Side-chain edits in a minibinder modelled against a Pseudonocardiales carbonic anhydrase

The starting design is a 69-residue helical minibinder that rests its second and third helices against a carbonic anhydrase from Pseudonocardiales. All structures and outcomes here are predictions rather than measurements, and real binding may differ.

Starting design: MDREEIKEKMKEEIKQYPGEFYAVIYFIEQGDENAEYYAEERKEMPFPKLDIDYEEFKEILLEAFEELQ

Target: MSHEELVRRYEAGGGKLAAANAEGLAVPPSLRTALLTCMDSRIDTFALFGLTLGEVHVLRNAGGVVTDDVIRSLTISQRKLETRDVVVVQHTGCGLTMFSDDDFCEELATEVGMRPPWRTHAFREPALSVRRDMAQLRHDPFLLPETRVRGFVLDTERFVLEEVYLDG

Structure prediction before any mutation:
Amino acid sequence: MSHEELVRRYEAGGGKLAAANAEGLAVPPSLRTALLTCMDSRIDTFALFGLTLGEVHVLRNAGGVVTDDVIRSLTISQRKLETRDVVVVQHTGCGLTMFSDDDFCEELATEVGMRPPWRTHAFREPALSVRRDMAQLRHDPFLLPETRVRGFVLDTERFVLEEVYLDG
Amino acid sequence: MDREEIKEKMKEEIKQYPGEFYAVIYFIEQGDENAEYYAEERKEMPFPKLDIDYEEFKEILLEAFEELQ
Repeated sequence: MSHEELVRRYEAGGGKLAAANAEGLAVPPSLRTALLTCMDSRIDTFALFGLTLGEVHVLRNAGGVVTDDVIRSLTISQRKLETRDVVVVQHTGCGLTMFSDDDFCEELATEVGMRPPWRTHAFREPALSVRRDMAQLRHDPFLLPETRVRGFVLDTERFVLEEVYLDG
Repeated sequence: MDREEIKEKMKEEIKQYPGEFYAVIYFIEQGDENAEYYAEERKEMPFPKLDIDYEEFKEILLEAFEELQ
């Protein structure tokens, strides 16, 4: 019944409000920025950064990690939709800190009868994971050379951002 | 696999996942205290784990990268 609730809310006025909020917005995001974060339902990206609609591209996945599809999306975001800056936010208490990629994929292989062709990008330390992804974004050949990257770990108990640096 | 076979496989991996391998090379070249940790992650993708230590992995990776330039 969860999907029915979404439709009810859209019909009850959510759709009209969304249309009004989008009126007059340009296609390229006005802050020329893409935000990558975890799909964790407690993270409200707009509230966290005080955003209004039309300011950023938002990408979300399990862990807020750089995958092949994130690179595809950011490449399009930059080359067709004028973004230049990337902000990566991963968080404490993330489900991806609770297993290894091998263990998870072996469980799937046993249960399903085949190992997935993708990696989970599981990580133990959020700050080390953010640093890895920042380095990848900085050095990826398909992203524009003027790409600027900032990375953060969100403490989900205090809801405080801690910036992560490649140099230190 | 022998060392040369490992190097040729590594060149294929770099072509497939350039950003991921360029990031590890960056950490190695910077002398990052976590460079071995990041290198270990790359030893496991996307084919069977390489049974070589970090110093050998680093040497082969840098050779492979240089040969691709």

The binder's second helix lays Ala23, Tyr26 and Phe27 along the target helix running through Arg131, Ala135 and His139. From the third helix, Tyr37 and Tyr38 meet target Leu128. Salt bridges join binder Glu20, Asp32, Glu41 and Lys49 to target Arg119, Arg131, Arg132 and Asp102, respectively. Each trial edits the binder and is compared with the template, the best design so far.

Trial 1 changes tyrosine 26 to histidine and lysine 49 to glutamine, and predicted binding is reduced. His26 hydrogen-bonds to target His139 but loses the tyrosine's bond to target Asp167, while neutral Gln49 gives up the salt bridge to target Asp102. Either loss could be responsible.

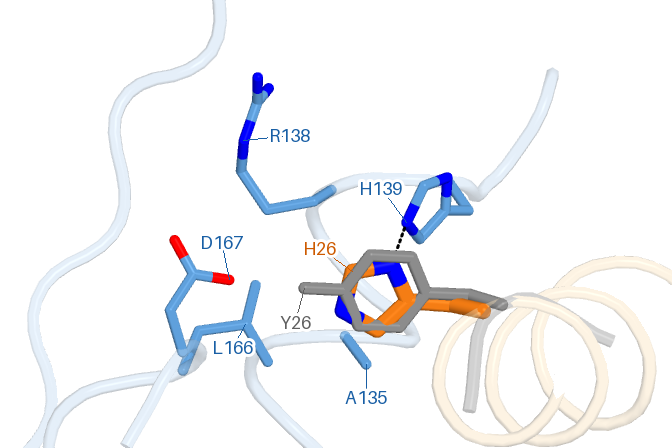
Tyrosine 26 to histidine near target His139 and Asp167, with the old side chain gray, the new one orange and target residues blue. Only one of the repeated predictions is pictured each time, with dashes for its possible hydrogen bonds; a bond that most other predictions lack is treated as absent in the text.

Trial 2, glutamate 20 to glutamine with glutamate 41 to aspartate, ranks lower. Gln20 removes a negative charge near target Asp68 but also the salt bridge to target Arg119. The shorter Asp41 still pairs with target Arg132, without lying against it. The lost attraction may outweigh the relieved repulsion.

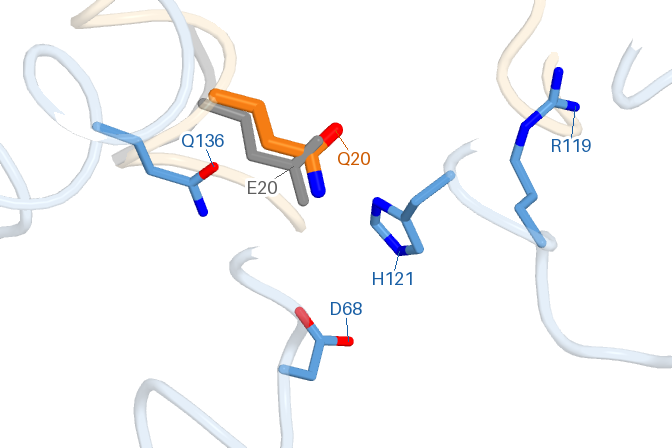
Glutamate 20 to glutamine, with target Asp68, Arg119 and Gln136.

Trial 3 combines glutamate 20 to lysine with tyrosine 38 to threonine and underperforms badly in silico. No reliable binding arrangement emerges. Lysine would bring a positive charge toward target Arg119, and threonine is probably too small to cover target Leu128 and Arg132 as the ring does.

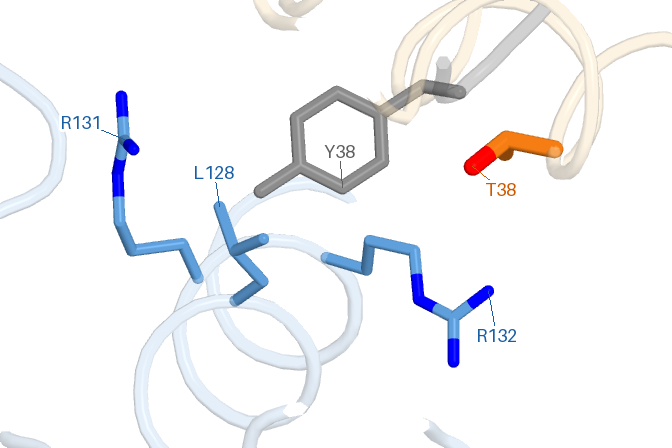
Tyrosine 38 to threonine, with target Leu128, Arg131 and Arg132.

In trial 4, tyrosine 26 to glutamine and tyrosine 38 to glutamate are expected to reduce affinity sharply. The binder's placement becomes uncertain, plausibly because flexible polar side chains replace the rings covering target His139 and Leu128.

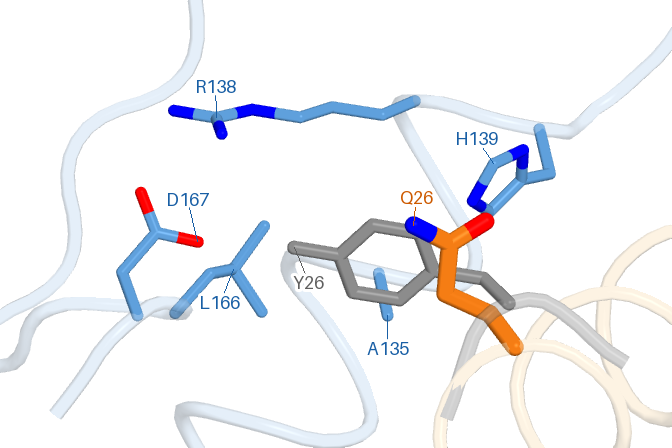
Tyrosine 26 to glutamine, with target His139, Leu166 and Asp167.

Trial 5 changes phenylalanine 27 to tryptophan and lysine 49 to glutamine, and ranks far lower. Trp27 keeps target Arg131, Ala135 and Leu166 but loses Arg132, and binder Ala23 comes away from target Gln136. The larger ring may prop the helices apart, although the salt bridge to target Asp102 also disappears.

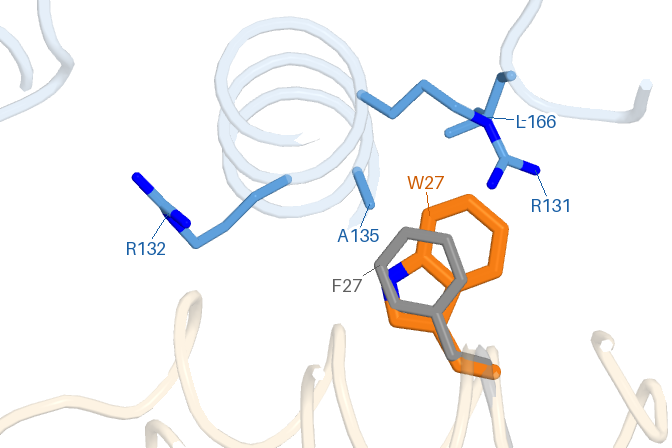
Phenylalanine 27 to tryptophan, with target Arg131, Arg132, Ala135 and Leu166.

Trial 6 makes the edits glutamate 20 to glutamine, glutamate 41 to alanine and arginine 42 to lysine. Predicted binding is greatly reduced. The salt bridges to target Arg119 and Arg132 both vanish, and Lys42 finds no lasting partner. The steeper fall than in trial 2 suggests that an acid at position 41 matters, though Lys42 could contribute.

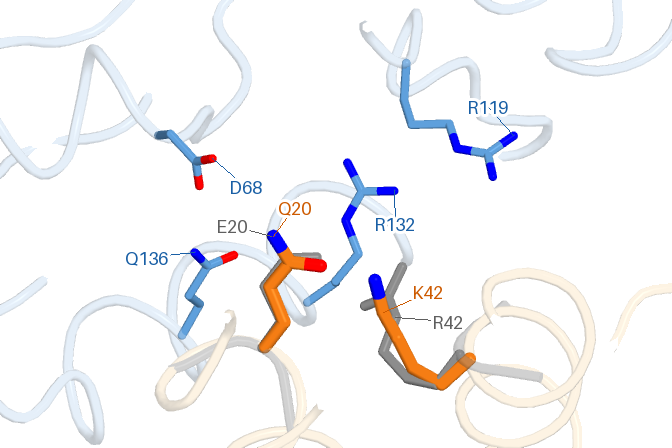
Glutamate 20 to glutamine and arginine 42 to lysine, with target Arg119, Arg132 and Gln136.

With proline 18 to valine and glycine 19 to lysine, trial 7 ranks far lower and yields no dependable pose. In the template, Pro18 rests on target Pro141 and Gly19 only grazes the surface beside it. Removing proline may alter the start of the second helix, and burying lysine's charge could be costly.

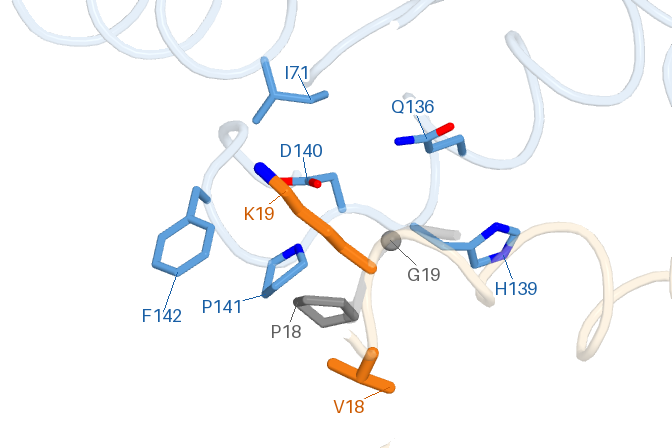
Proline 18 to valine and glycine 19 to lysine, overlaid on the template's pose near target His139, Asp140 and Pro141.

Trial 8 changes tyrosine 22 to leucine, alanine 23 to glycine and tyrosine 38 to histidine, and underperforms severely in silico. The complex is too uncertain to assign contacts. Glycine removes the methyl group facing target Ala135 and Gln136 and tends to loosen helices, while histidine offers target Leu128 a smaller, more polar ring.

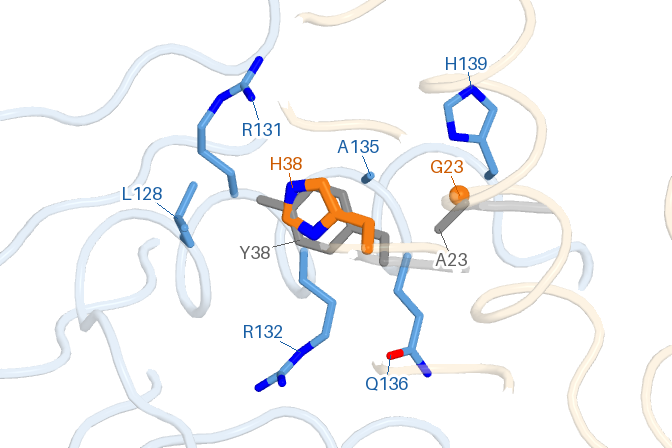
Alanine 23 to glycine and tyrosine 38 to histidine, with target Leu128, Arg132, Ala135 and Gln136.

For trial 9, tyrosine 22 to leucine, aspartate 32 to glutamine and tyrosine 38 to glutamate, predicted binding is much reduced. The binder has no clear position. Gln32 cannot form a salt bridge with target Arg131, and Glu38 probably suits nonpolar target Leu128 poorly despite the arginines nearby.

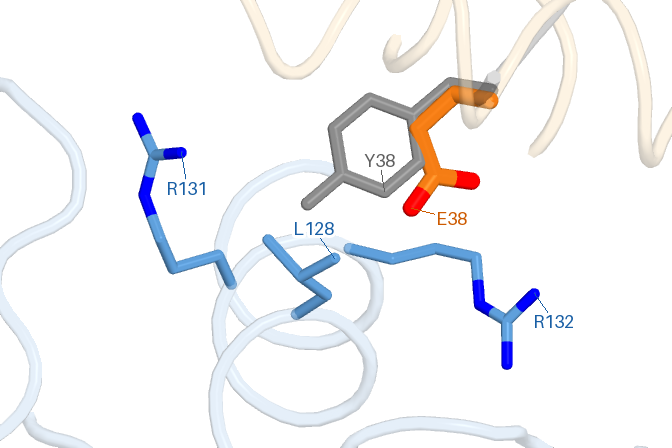
Tyrosine 38 to glutamate, with target Leu128, Arg131 and Arg132.

Trial 10 pairs tyrosine 22 to glutamine with phenylalanine 27 to glutamate and is expected to reduce affinity greatly. No trustworthy pose remains. Phe27 sits among target Ala135, Leu166, Arg131 and Arg132, where a carboxylate is likely a poor substitute for a hydrophobic ring.

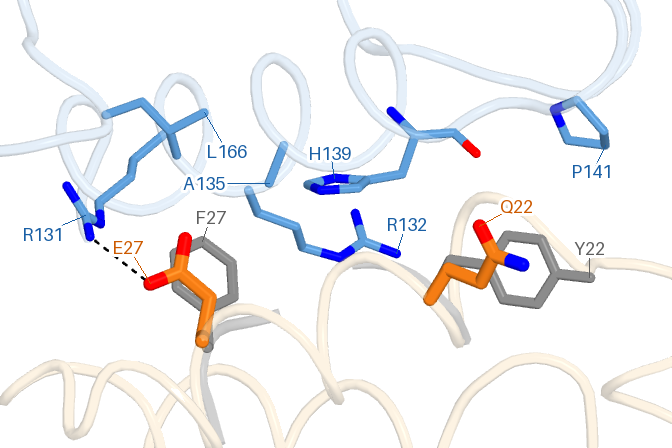
Tyrosine 22 to glutamine and phenylalanine 27 to glutamate, with target Ala135, His139 and Leu166.

Trial 11 changes glutamate 20 to aspartate, tyrosine 22 to aspartate and glutamate 41 to asparagine, and ranks lower. Asp20 keeps its charge but is apparently too short to reach target Arg119, and Asn41 lets go of target Arg132. Asp22 retains target His139 but not Pro141, and binder Ala23 loses target Gln136.

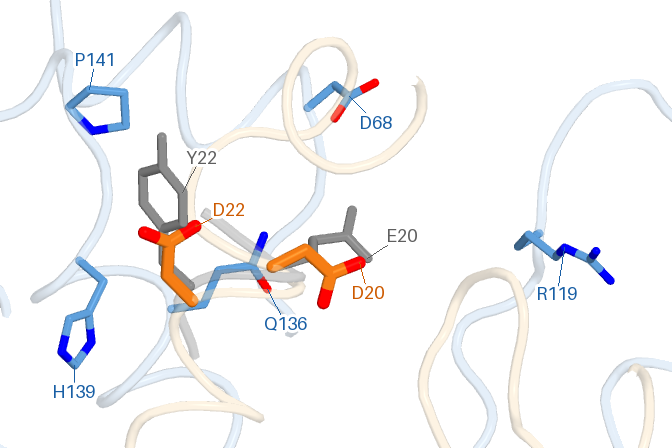
Glutamate 20 to aspartate and tyrosine 22 to aspartate, with target Arg119, His139 and Pro141.

In trial 12, phenylalanine 27 to leucine, tyrosine 38 to glutamine and lysine 49 to aspartate leave the design ranked far lower, with no settled pose. The rings flanking target Arg132 are both removed, and Asp49 would face a like charge in target Asp102. Any of these could contribute.

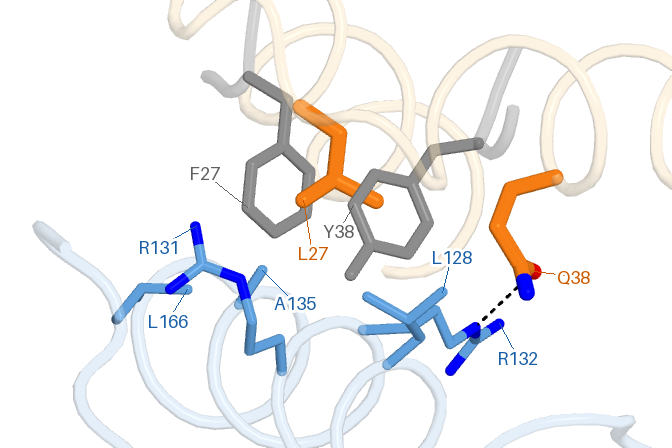
Phenylalanine 27 to leucine and tyrosine 38 to glutamine, with target Leu128, Arg132 and Ala135.

Trial 13, asparagine 34 to arginine with glutamate 44 to isoleucine, underperforms markedly in silico. Arg34 still touches target Leu128. Binder Ile44 and Lys43 now meet target Arg119, Tyr17 reaches target Asp68, and Glu41 no longer lies against target Arg132. These contacts do not explain the fall, though added net positive charge may be unwelcome on an arginine-rich surface.

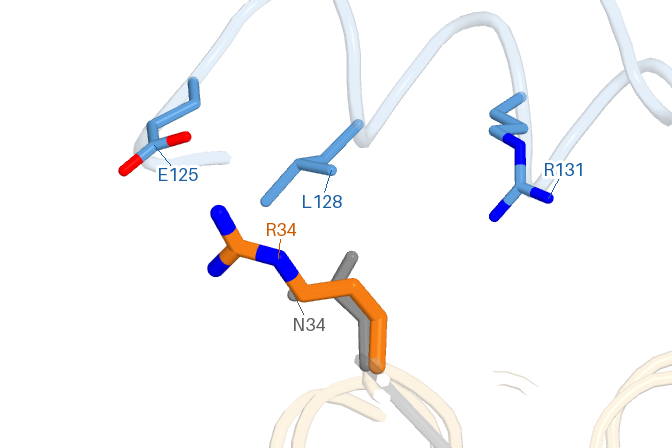
Asparagine 34 to arginine, with target Glu125, Leu128 and Arg131.

Trial 14 changes glutamate 20 to serine, asparagine 34 to isoleucine and tyrosine 38 to phenylalanine. Predicted binding is strongly reduced, and the pose is unresolved. Serine cannot replace the salt bridge to target Arg119, and branched isoleucine may distort the binder loop beside target Leu128. Phenylalanine keeps the ring but drops the hydroxyl.

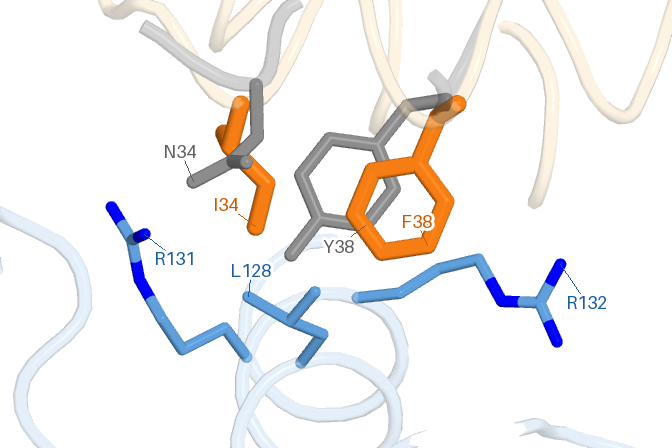
Asparagine 34 to isoleucine and tyrosine 38 to phenylalanine, with target Leu128, Arg131 and Arg132.

Trial 15 changes methionine 10 to leucine and tyrosine 38 to phenylalanine, and outperforms the template in silico. Phe38 gives up the hydrogen bond to the backbone of target Leu128, keeps its packing with Leu128 and Arg132, and adds Arg131. The ring thus seems to matter more than the hydroxyl, which points to the other edits in trial 14. Leu10, in the first helix, stays clear of the target but could help internally. Both edits enter the template.

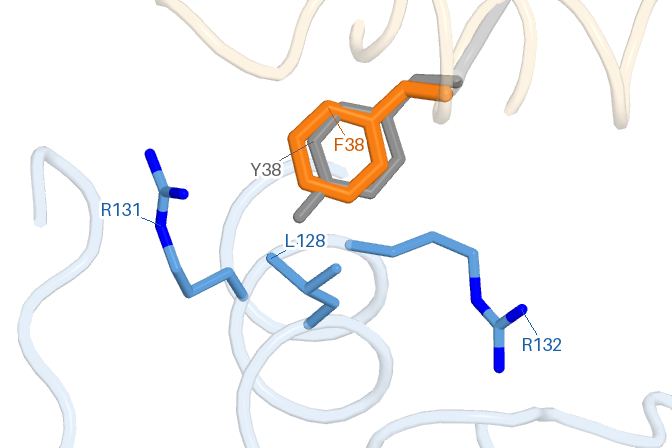
Tyrosine 38 to phenylalanine, with target Leu128, Arg131 and Arg132.

Trial 16 makes the edits glycine 19 to isoleucine, tyrosine 22 to glutamine and proline 46 to valine, and is expected to enhance affinity. Ile19 fills the space against target Gln136, His139, Asp140 and Pro141, plausibly taking over from Gln22 and Pro18, which both leave Pro141. Val46 has no stable target contact. Binder Tyr17 meets target Arg119, and Tyr37 packs against target Glu125 and hydrogen-bonds to its backbone. All three edits are carried forward.

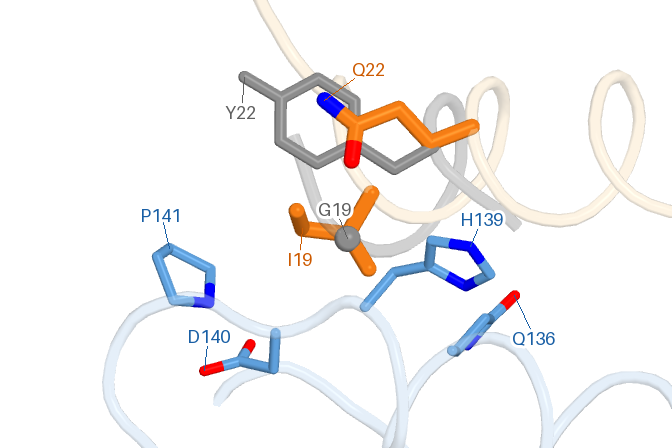
Glycine 19 to isoleucine and tyrosine 22 to glutamine, with target Gln136, His139, Asp140 and Pro141.

With tyrosine 17 to histidine and glutamate 40 to aspartate, trial 17 ranks higher. His17, in a loop, largely withdraws from target Arg119, and Asp40 only brushes target Arg124, so their own contacts explain little. The gain may be indirect: binder Tyr37 now rests on target Arg124 and Arg42 hydrogen-bonds to target Gln136, although Glu41 loses its packing against target Arg132. This becomes the template.

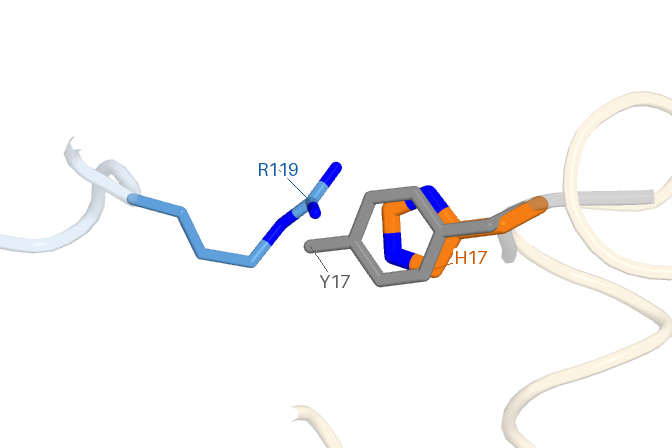
Tyrosine 17 to histidine, beside target Arg119.

Trial 18 changes glutamate 20 to alanine, alanine 23 to serine and tyrosine 26 to isoleucine, and predicted binding is greatly reduced. No convincing complex forms. The edits remove the side chains that bond to target Arg119 and Asp167 and put a hydroxyl beside target Ala135, which together probably undermine the second helix's hold.

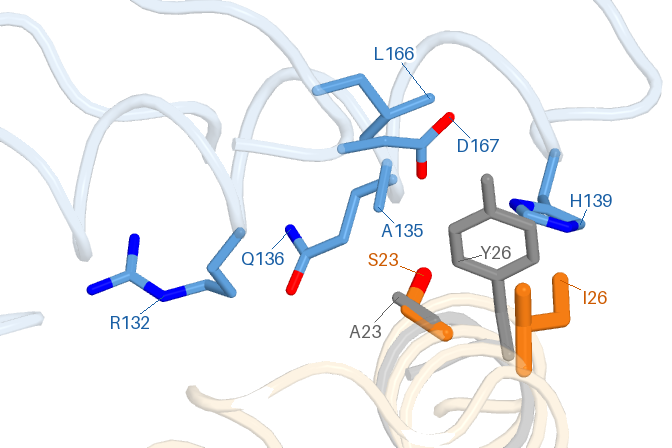
Alanine 23 to serine and tyrosine 26 to isoleucine, overlaid on the template's pose near target Ala135, His139 and Asp167.

The best design is that of trial 17, carrying Leu10, His17, Ile19, Gln22, Phe38, Asp40 and Val46. It ranks far higher than the start, and its interface is predicted with confidence.

Final design: MDREEIKEKLKEEIKQHPIEFQAVIYFIEQGDENAEYFADERKEMVFPKLDIDYEEFKEILLEAFEELQ

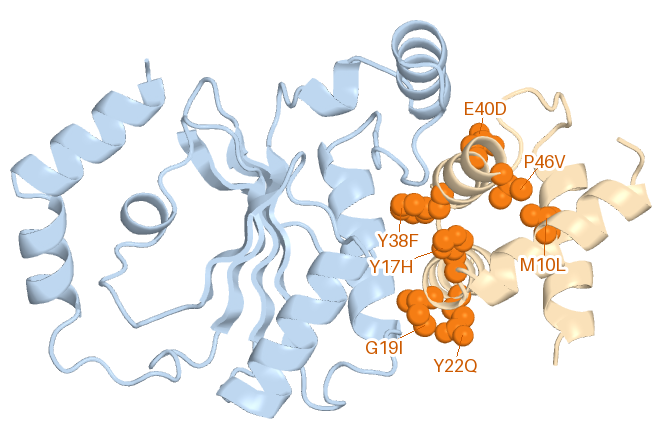
The final complex, with the target pale blue, the binder pale orange and side chains that differ from the start as orange spheres.

Because edits always came in groups, individual preferences remain inferences. The predictions favor a hydrophobic core on the binder: phenylalanines at 27 and 38 over target Leu128, Arg131, Arg132, Ala135 and Leu166, alanine at 23, and isoleucine at 19 beside target Pro141. With Ile19 present, position 22 needs no ring. Tyrosines suit 26 and 37, where they both pack and hydrogen-bond. Around this core, the predictions favor complementary charges, with binder Glu20, Asp32, Glu41 and Glu44 facing target Arg119, Arg131, Arg132 and Arg124, and Lys49 facing target Asp102 and Glu106. They disfavor shortening or neutralizing the glutamates at 20 and 41, adding positive charge near the target's arginines, enlarging the ring at 27, and placing small or polar side chains at 27 or 38.